The target is a transducer protein from Bacteroidaceae, possibly a single domain of it: MAQNMMTMNRDDLLELKKRMENALDNDLLEDESFDINEFEEEVCTMEQDLEDYLPAARSSERKLITNILQLIAKVKDEYEFFDAAAERRALFPNGEDDY

The starting binder is an antibody Fv: VH: QVQLVQSGAEVKKPGASVKVSCKASGYDFTKRYTHWVRQAPGQGLEYMGWIRGSGGNTNYAQKFQGRVTMTRDTSISTVYMEVRRLRSDDTAVYYCATRLLGSQVWGQGTLVTVSS VL: DIVMTQSPSSLSASVGDRVTITCRASQNISTSLHWYQHEPGKAPKLLIYAADELAGGVTSRFSGSGSGTDFTLTISTLQPEDFATYYCLQSKYFPLTFGGGTKVDIK

Computed backbone of the complex, before any changes:
Amino acid sequence: MAQNMMTMNRDDLLELKKRMENALDNDLLEDESFDINEFEEEVCTMEQDLEDYLPAARSSERKLITNILQLIAKVKDEYEFFDAAAERRALFPNGEDDY
Amino acid sequence: QVQLVQSGAEVKKPGASVKVSCKASGYDFTKRYTHWVRQAPGQGLEYMGWIRGSGGNTNYAQKFQGRVTMTRDTSISTVYMEVRRLRSDDTAVYYCATRLLGSQVWGQGTLVTVSS
Amino acid sequence: DIVMTQSPSSLSASVGDRVTITCRASQNISTSLHWYQHEPGKAPKLLIYAADELAGGVTSRFSGSGSGTDFTLTISTLQPEDFATYYCLQSKYFPLTFGGGTKVDIK
């Protein structure tokens, strides 16, 4: 987690921002190759990593990270992520992945 | 055209069950949640629960747990919502709804009247 | 369950007025707050989603703001077709919960 954010530069953050903006501008669920479960997991992981890093972020990074977190919140609303964690708990009680 | 078309109005006696259908067209409902909302006469909107089109997972508000069952038939793009052991205070218009990019589609509503 | 406290419960206004309606959530719901217009005999209509996003096909007289626990719907210049009941809805925590509604009547 911390190592991922320590290796993420401004270009990586801008690319993440573009990905979230694209998800808000285009209905990714209409793409036959789109995997909603992979997307939900990726977005939630990125959100957690950014939230964990934000207290230690440099001031030049804070505004961009906050903007990305706002976009992520909108993506979660648009694609209805409100129960991804509950679905995972039903499949993997006690937080363990099933083989 | 994206559409949700619900089954027609029903009149039931207390203790009976009602099953309302909601047929989706113009989008792939298996990739989305379908929500159920009702409004009793003179009351506000009340959220009932959702069914996920793929897999058929459901989640019901606690008030309806044990009395409501939502199912779907993917071959005809239709969601069903059943309320059992009906009471007079279940009289309401029942709506299905789903989110699309930047919008929301609602069924036309189904009036269920429960009277002795 | 998240309690959504909507105020006022009703208001009277004239065509052309600026109208402001508020919702307060009992917990932080980030921007997962949506606004609906509801006329008797019709399905609810989504106006604003994710606190401040205008839904497709909705007139720009409607706007939303807020995050966390305090949210506002604004109608900039009230029109005759805007006399309806308005509801907020939070979607961050299950079950989704509506506010009690605000009936906007002609003065």

The site is largely acidic. It includes a stretch from Ala23 to Glu32 and a mostly helical region from Ala73 to Leu91, where Lys74 and Phe82 lie among the carboxylates. Binder residues are labelled heavy or light and numbered sequentially along each chain; unlabelled residues are the target's. Nothing here is measured: every structure and every effect on binding is computed.

## Heavy 32 and 33

In CDR-H1, heavy Arg32 forms salt bridges with Asp27 and Glu30 and rests on Leu29, while heavy Tyr33 lies against Glu80. What is the predicted verdict on heavy R32I + Y33F?

Strongly unfavourable, with no reliable pose. Losing a positive charge and a hydroxyl beside acidic residues may be responsible.

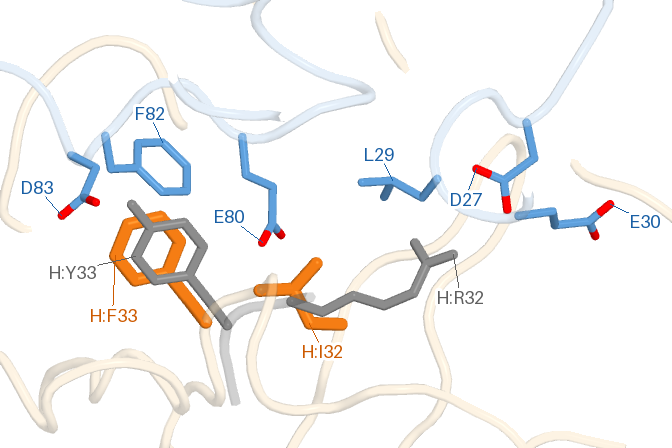
Heavy R32I + Y33F near Asp27, Leu29, Glu30 and Glu80, with old side chains gray, new ones orange and target residues blue. Here and below, any dashes link polar atoms that lie close in one sampled model; a bond that most other predictions lack is treated as absent in the text.

## Heavy 101, light 32 and 91

Heavy Leu101 in CDR-H3 contacts Asn26, Asp27 and Glu78. Light Ser32 and light Ser91 graze Asp77, the latter also Phe82. Is heavy L101F + light S32E + light S91D predicted to help or harm binding?

It harms greatly, and the complex cannot be placed with confidence. Two new carboxylates near Asp77 probably repel it, and the ring may fit poorly.

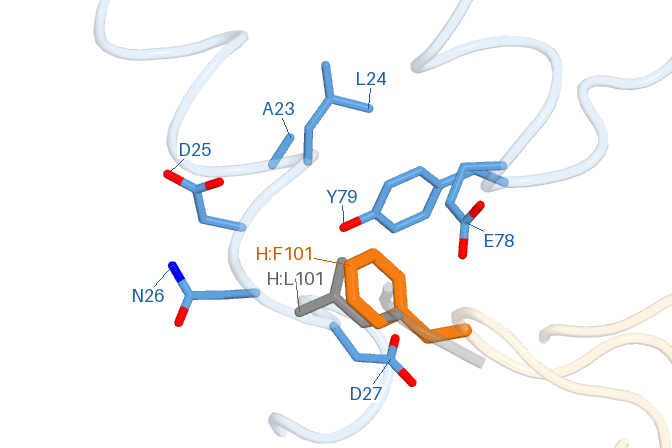
Heavy L101F near Asn26, Asp27 and Glu78.

## Heavy 102, light 96

Heavy Gly102 in CDR-H3 hydrogen-bonds to Glu78 through its backbone, and light Leu96 brushes Phe82. Is heavy G102R + light L96A likely to make the binder stickier?

Yes, it is predicted to be stickier, and becomes the running best. Heavy Arg102 keeps the backbone bond and adds one to the Leu24 backbone, while light Ala96 makes no lasting contact. A long positive side chain plausibly suits this acidic area, though the pair is only tested together.

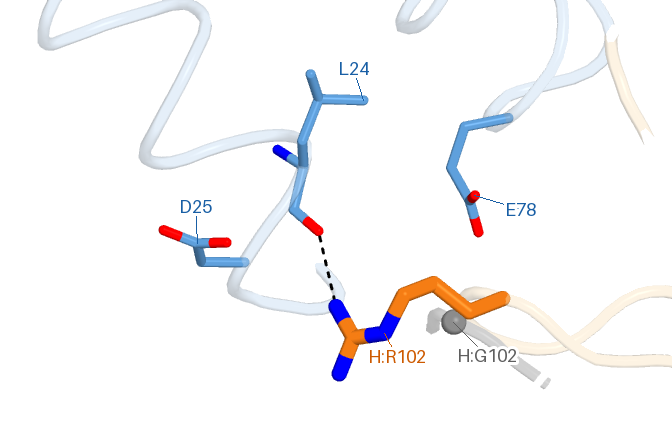
Heavy G102R near Leu24, Asp25 and Glu78.

## Heavy 101, light 32

Heavy Leu101 still sits on Asn26, Asp27 and Glu78, and light Ser32 in CDR-L1 has no stable partner. What does heavy L101I + light S32Y do to modelled binding?

It weakens it sharply. Heavy Ile101 reaches Leu24 but leaves Glu78, and light Tyr32 lies on Asp77. These small changes do not explain so large a drop.

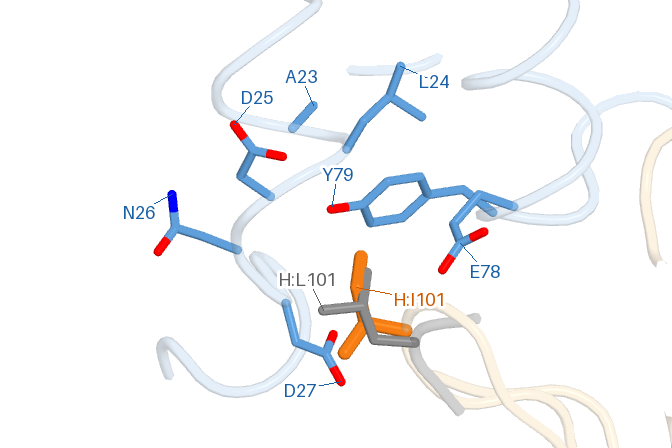
Heavy L101I near Leu24, Asn26, Asp27 and Glu78.

## Heavy 102, light 91

Heavy Arg102 bonds to Leu24 and Glu78, while light Ser91 in CDR-L3 skims Asp77 and Phe82. Does heavy R102S + light S91L enhance predicted binding?

No, it reduces it greatly, leaving the pose uncertain. Serine lacks arginine's reach and charge, and leucine may crowd Asp77.

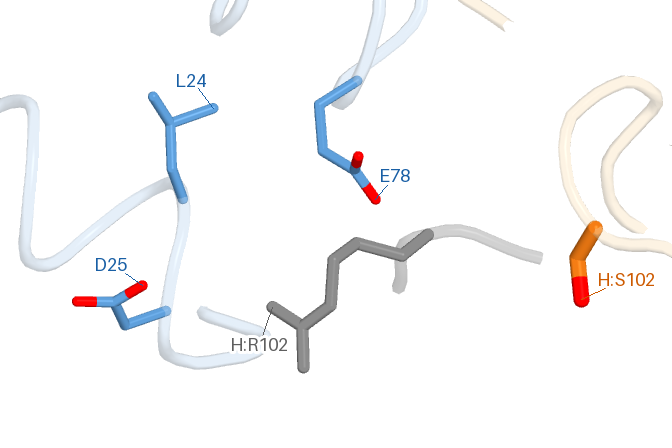
Heavy R102S overlaid on the earlier design's pose, near Leu24, Asp25 and Glu78.

## Heavy 32 and 101

Heavy Arg32 pairs with Asp27 and Glu30, and heavy Leu101 meets Asn26, Asp27 and Glu78. Would heavy R32S + L101W be worth keeping for binding?

No, predicted binding declines steeply and the binder shifts. Heavy Ser32 holds nothing, heavy Trp101 lands on Phe82, and light Glu53 stops packing against Lys74. Both holds on Asp27 are gone, which may let the binder slide.

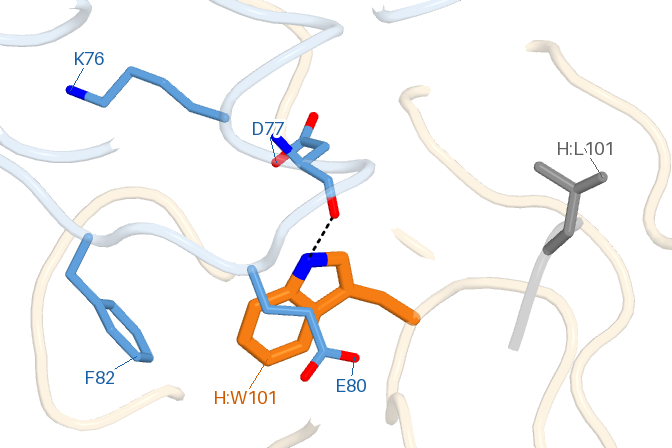
Heavy L101W near Lys76, Asp77, Glu80 and Phe82, with the old binder overlaid on the new pose.

## Heavy 101, light 31 and 32

Heavy Leu101 retains its contacts with Asn26, Asp27 and Glu78. In CDR-L1, light Thr31 just reaches Ala73, and light Ser32 is unengaged. How is heavy L101I + light T31I + light S32Y predicted to fare?

Favourably; binding goes up, and all three enter the running best. Heavy Ile101 adds Leu24 to the old contacts. Light Ile31 packs against Ala73 and Lys74, and light Tyr32 touches Ala73 and Asp77, hydrogen-bonding to the Ala73 backbone.

Only light T31I separates this from the earlier heavy L101I + light S32Y variant, so it makes the difference in this setting. Its greasier side chain probably seats the loop against the helix, positioning the tyrosine.

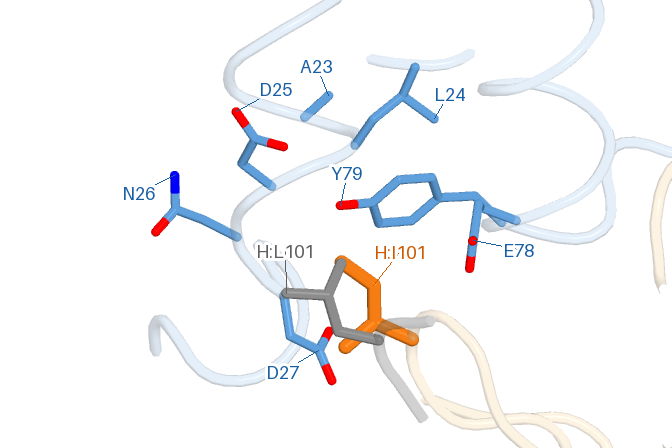
Heavy L101I near Leu24, Asn26, Asp27 and Glu78.

## Heavy 32 and 33

Heavy Arg32 engages Asp27, Leu29 and Glu30, and heavy Tyr33 now covers Glu80 and Phe82. Does heavy R32Y + Y33R help or harm binding in the prediction?

It does great harm. Heavy Tyr32 keeps the same partners, with hydrogen bonds replacing salt bridges, and light Tyr32 gains Lys76. Heavy Arg33 bonds to the Glu80 backbone but gives up the ring's packing, a plausible cost.

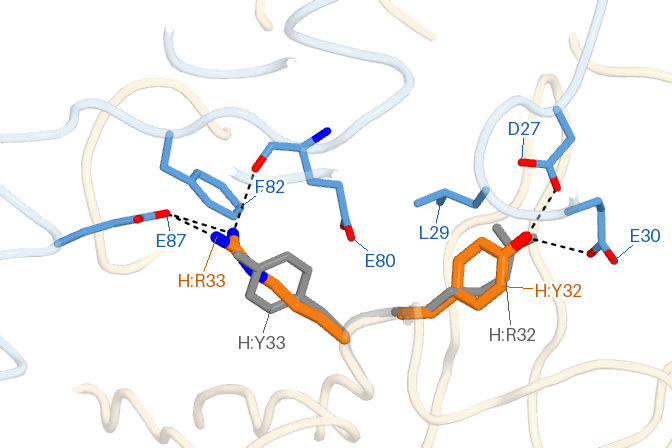
Heavy R32Y + Y33R near Asp27, Leu29, Glu30, Glu80 and Phe82.

## Heavy 32 and 101, light 92

Heavy Arg32 bridges to Asp27 and Glu30, heavy Ile101 spans Leu24, Asn26, Asp27 and Glu78, and light Lys92 grazes Asp83. Is heavy R32Y + heavy I101L + light K92R likely to be stickier?

No, predicted binding is about unchanged, and the running best stays. Heavy Tyr32 bonds to Asp27 and rests on Leu29, while heavy Leu101 loses Leu24. Light Arg92 forms a salt bridge with Asp83 but approaches the like-charged Arg89. Gains and losses may cancel. Since heavy Tyr32 is tolerated here, heavy Y33R looks the likelier problem in the previous variant.

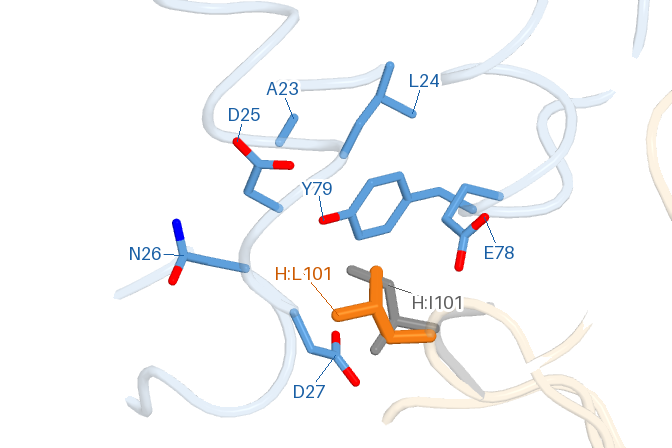
Heavy I101L near Leu24, Asn26, Asp27 and Glu78.

## Heavy 59, light 50

Heavy Asn59 in CDR-H2 bonds to the Ala86 backbone and touches Ala90. Light Ala50 in CDR-L2 sits against Lys74 and Asp77. What is heavy N59S + light A50Y expected to do to binding?

Weaken it greatly. Light Tyr50 adds hydrogen bonds to Asp77 and Glu78, but light Ile31 loses Ala73, and light Tyr32 and light His34 lose their bonds to Ala73 and Asp77. Heavy Ser59 falls out of contact. The ring may push its neighbours off the helix.

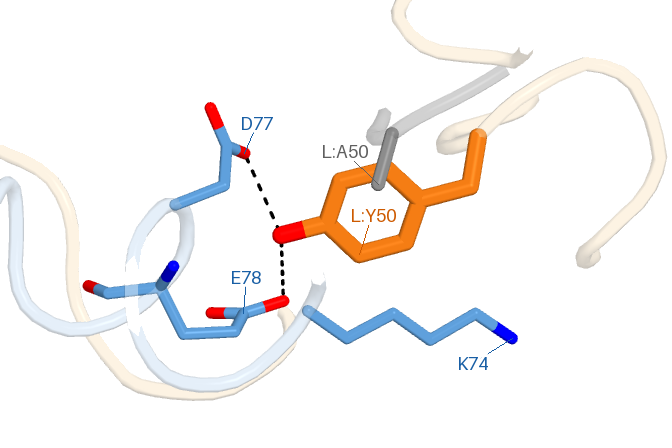
Light A50Y near Lys74, Asp77 and Glu78.

## Heavy 32, light 94

Heavy Arg32 contacts Asp27, Leu29 and Glu30, and light Phe94 in CDR-L3 brushes Ala86. Does heavy R32F + light F94Q enhance modelled binding?

No, it falls a long way and the pose moves. Heavy Phe32 keeps only Leu29, and light Gln94 meets Phe82. Heavy Arg52 finds Glu40, but heavy Arg99 loses its salt bridges with Asp77 and Glu78. Unlike tyrosine, phenylalanine cannot hydrogen-bond to Asp27, which may matter.

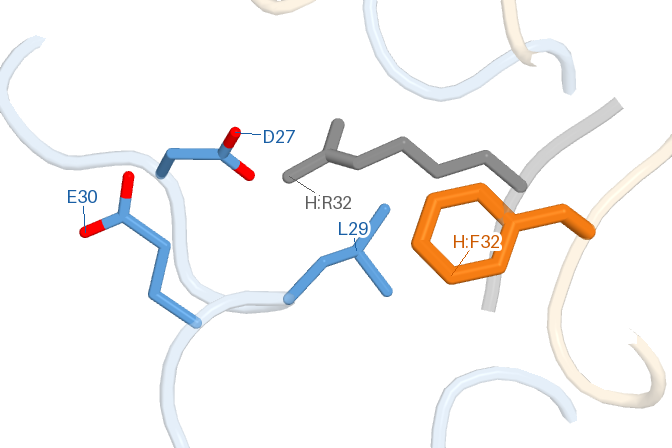
Heavy R32F near Asp27, Leu29 and Glu30.

## Heavy 101, light 31 and 94

Heavy Ile101 lies across Leu24, Asn26, Asp27 and Glu78, light Ile31 covers Ala73 and Lys74, and light Phe94 skims Ala86. Would heavy I101K + light I31T + light F94L be worth adopting?

No, predicted binding declines. Heavy Lys101 bonds to the backbone of Ala23, Leu24 and Asn26, and light Leu94 reaches Phe82. However, light Thr31 hardly meets Ala73, and light Tyr32 loses its bond there, again suggesting that the isoleucine supports this loop.

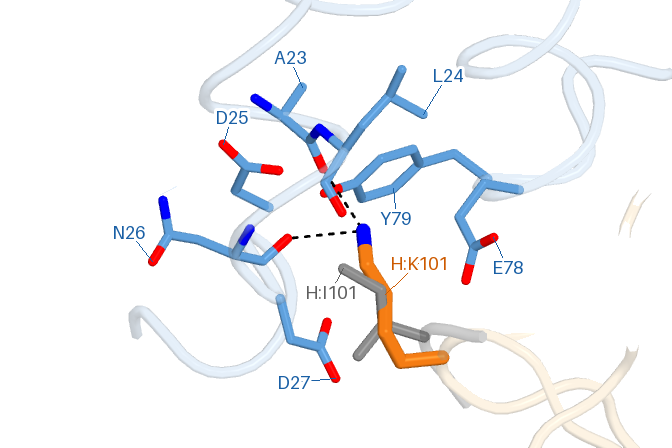
Heavy I101K near Ala23, Leu24, Asn26, Asp27 and Glu78.

## Heavy 52 and 99

Heavy Arg52 in CDR-H2 grazes Ile36 and Asn37. Heavy Arg99 in CDR-H3 pairs with Asp77 and Glu78 and rests on Glu80. What verdict does the prediction give heavy R52N + R99K?

Unfavourable; binding goes down. Heavy Asn52 has no lasting contact, and heavy Lys99 keeps a salt bridge only with Asp77. Arginine's broad tip probably spans two carboxylates better, though the charge lost at heavy 52 may also count.

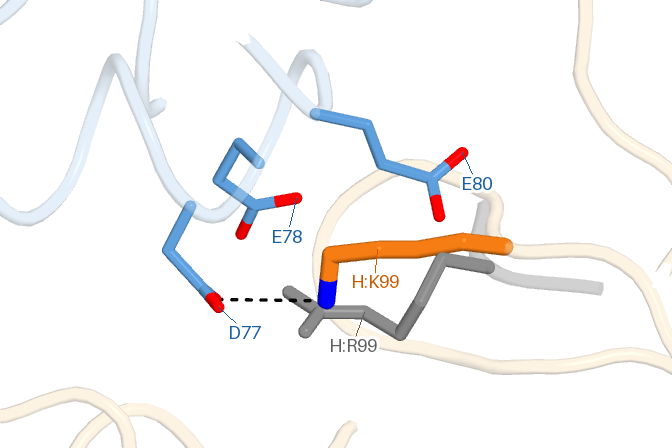
Heavy R99K near Asp77, Glu78 and Glu80.

## Heavy 50, light 53

Heavy Trp50 in CDR-H2 contacts Phe82 and Ala90, and light Glu53 in CDR-L2 forms a salt bridge with Lys74. Is heavy W50F + light E53D expected to help or harm binding?

It helps, and both join the running best. Light Asp53 keeps the salt bridge. Heavy Phe50 now lies on Asp83, Ala86 and Glu87, while heavy Tyr33 and heavy Arg52 gain Glu87 and heavy Asn57 gains Leu91. The smaller ring may let this helix settle closer, although neither replacement is tested alone.

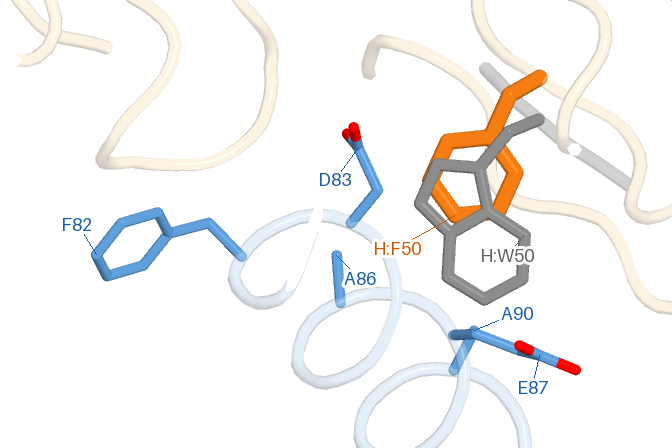
Heavy W50F near Phe82, Asp83, Ala86, Glu87 and Ala90.

## Light 49 and 94

Light Tyr49, a framework residue, brushes Asp77 and Glu78, and light Phe94 now rests on Ala86. Is light Y49S + F94G likely to make the binder stickier?

No, it is predicted to be far less sticky. Light Ser49 remains marginal and light Gly94 loses contact. Heavy Tyr33 also loses its packing on Asp83 and its bonds to Ala84 and Glu87, so the removed rings may help hold the wider interface in place.

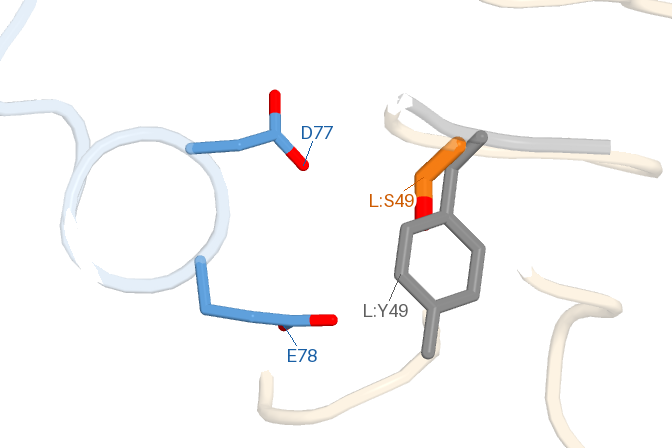
Light Y49S near Asp77 and Glu78.

## Heavy 28, light 50

Heavy Asp28 in CDR-H1 grazes Glu30. Light Ala50 fits against Lys74 and Asp77, with a backbone bond to Lys74. What does heavy D28I + light A50L do to predicted binding?

It weakens it greatly. Heavy Ile28 gains packing on Glu30 and Glu32, but light Leu50 loses the backbone bond, and heavy Tyr33 lets go of Ala84 and Glu87. Extra bulk at light 50 may tilt the binder.

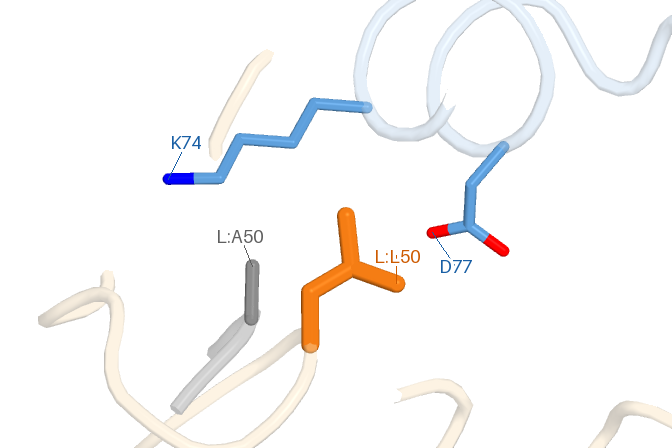
Light A50L near Lys74 and Asp77.

## Heavy 32, light 50

Heavy Arg32 now pairs with Asp27 and rests on Leu29, and light Ala50 lies close against Lys74 and Asp77. Does heavy R32V + light A50Q enhance computed binding?

No, it drops sharply and the binder repositions. Light Gln50 bonds to Asp77 and the Lys74 backbone, but heavy Val32 only brushes Leu29, and heavy Tyr33 loses contacts with Asp83, Ala84 and Glu87. The lost salt bridge and crowding at light 50 could both contribute.

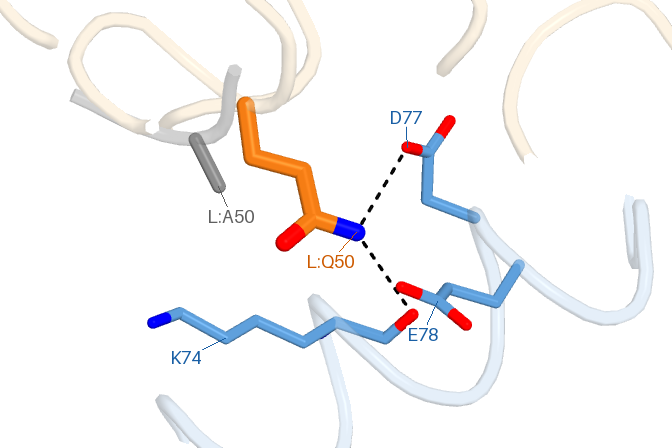
Light A50Q near Lys74, Asp77 and Glu78.

## Heavy 32 and 58

Heavy Arg32 holds Asp27 and Leu29, while heavy Thr58 in CDR-H2 just reaches Ala90. Would heavy R32G + T58A be worth keeping?

No, predicted binding declines greatly and no dependable pose emerges. Glycine offers neither charge nor packing, making it the likelier cause.

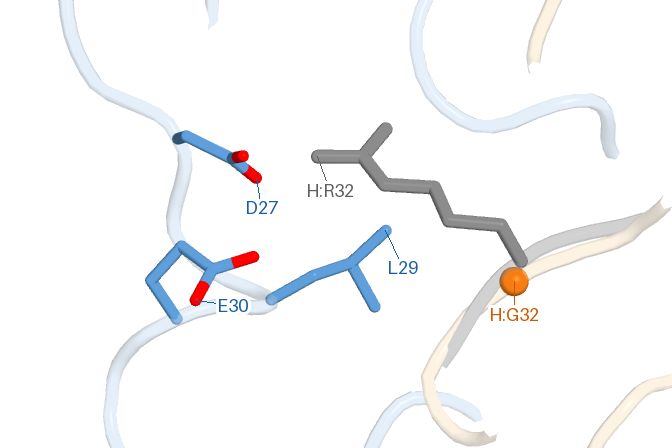
Heavy R32G overlaid on the earlier design's pose, near Asp27, Leu29 and Glu30.

## What this target wants

The best design carries heavy W50F + L101I + G102R and light T31I + S32Y + E53D + L96A. It is predicted to bind far better than the start, with a confidently modelled interface.

Its sequence is: VH: QVQLVQSGAEVKKPGASVKVSCKASGYDFTKRYTHWVRQAPGQGLEYMGFIRGSGGNTNYAQKFQGRVTMTRDTSISTVYMEVRRLRSDDTAVYYCATRLIRSQVWGQGTLVTVSS VL: DIVMTQSPSSLSASVGDRVTITCRASQNISIYLHWYQHEPGKAPKLLIYAADDLAGGVTSRFSGSGSGTDFTLTISTLQPEDFATYYCLQSKYFPATFGGGTKVDIK

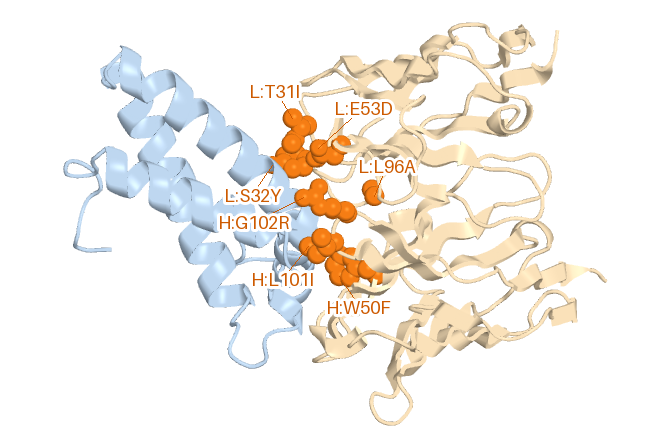
The whole final complex, with the target pale blue, the binder pale orange and side chains that differ from the start as orange spheres.

The predictions favour arginines facing the acidic patches: heavy 32 at Asp27, heavy 99 at Asp77 and Glu78, heavy 102 at Asp25 and heavy 52 at Glu87. Lys74 takes the opposite charge, from aspartates at light 52 and 53.

Around these, they favour close packing. Isoleucine at light 31, tyrosine at light 32 and a small alanine at light 50 fit the helix from Ala73 to Asp77. Heavy Tyr33, heavy Phe50, heavy Asn57, heavy Asn59 and light Phe94 line the stretch from Glu80 to Leu91. Heavy 101 suits isoleucine or leucine.

They disfavour side chains at heavy 32 that cannot bond to Asp27, bulk at light 50, large rings at heavy 101, new acids near Asp77, and stripping the rings from heavy 33, light 49 or light 94. These preferences are inferred from combined replacements, and new local contacts often accompany weaker predicted binding when existing ones are lost.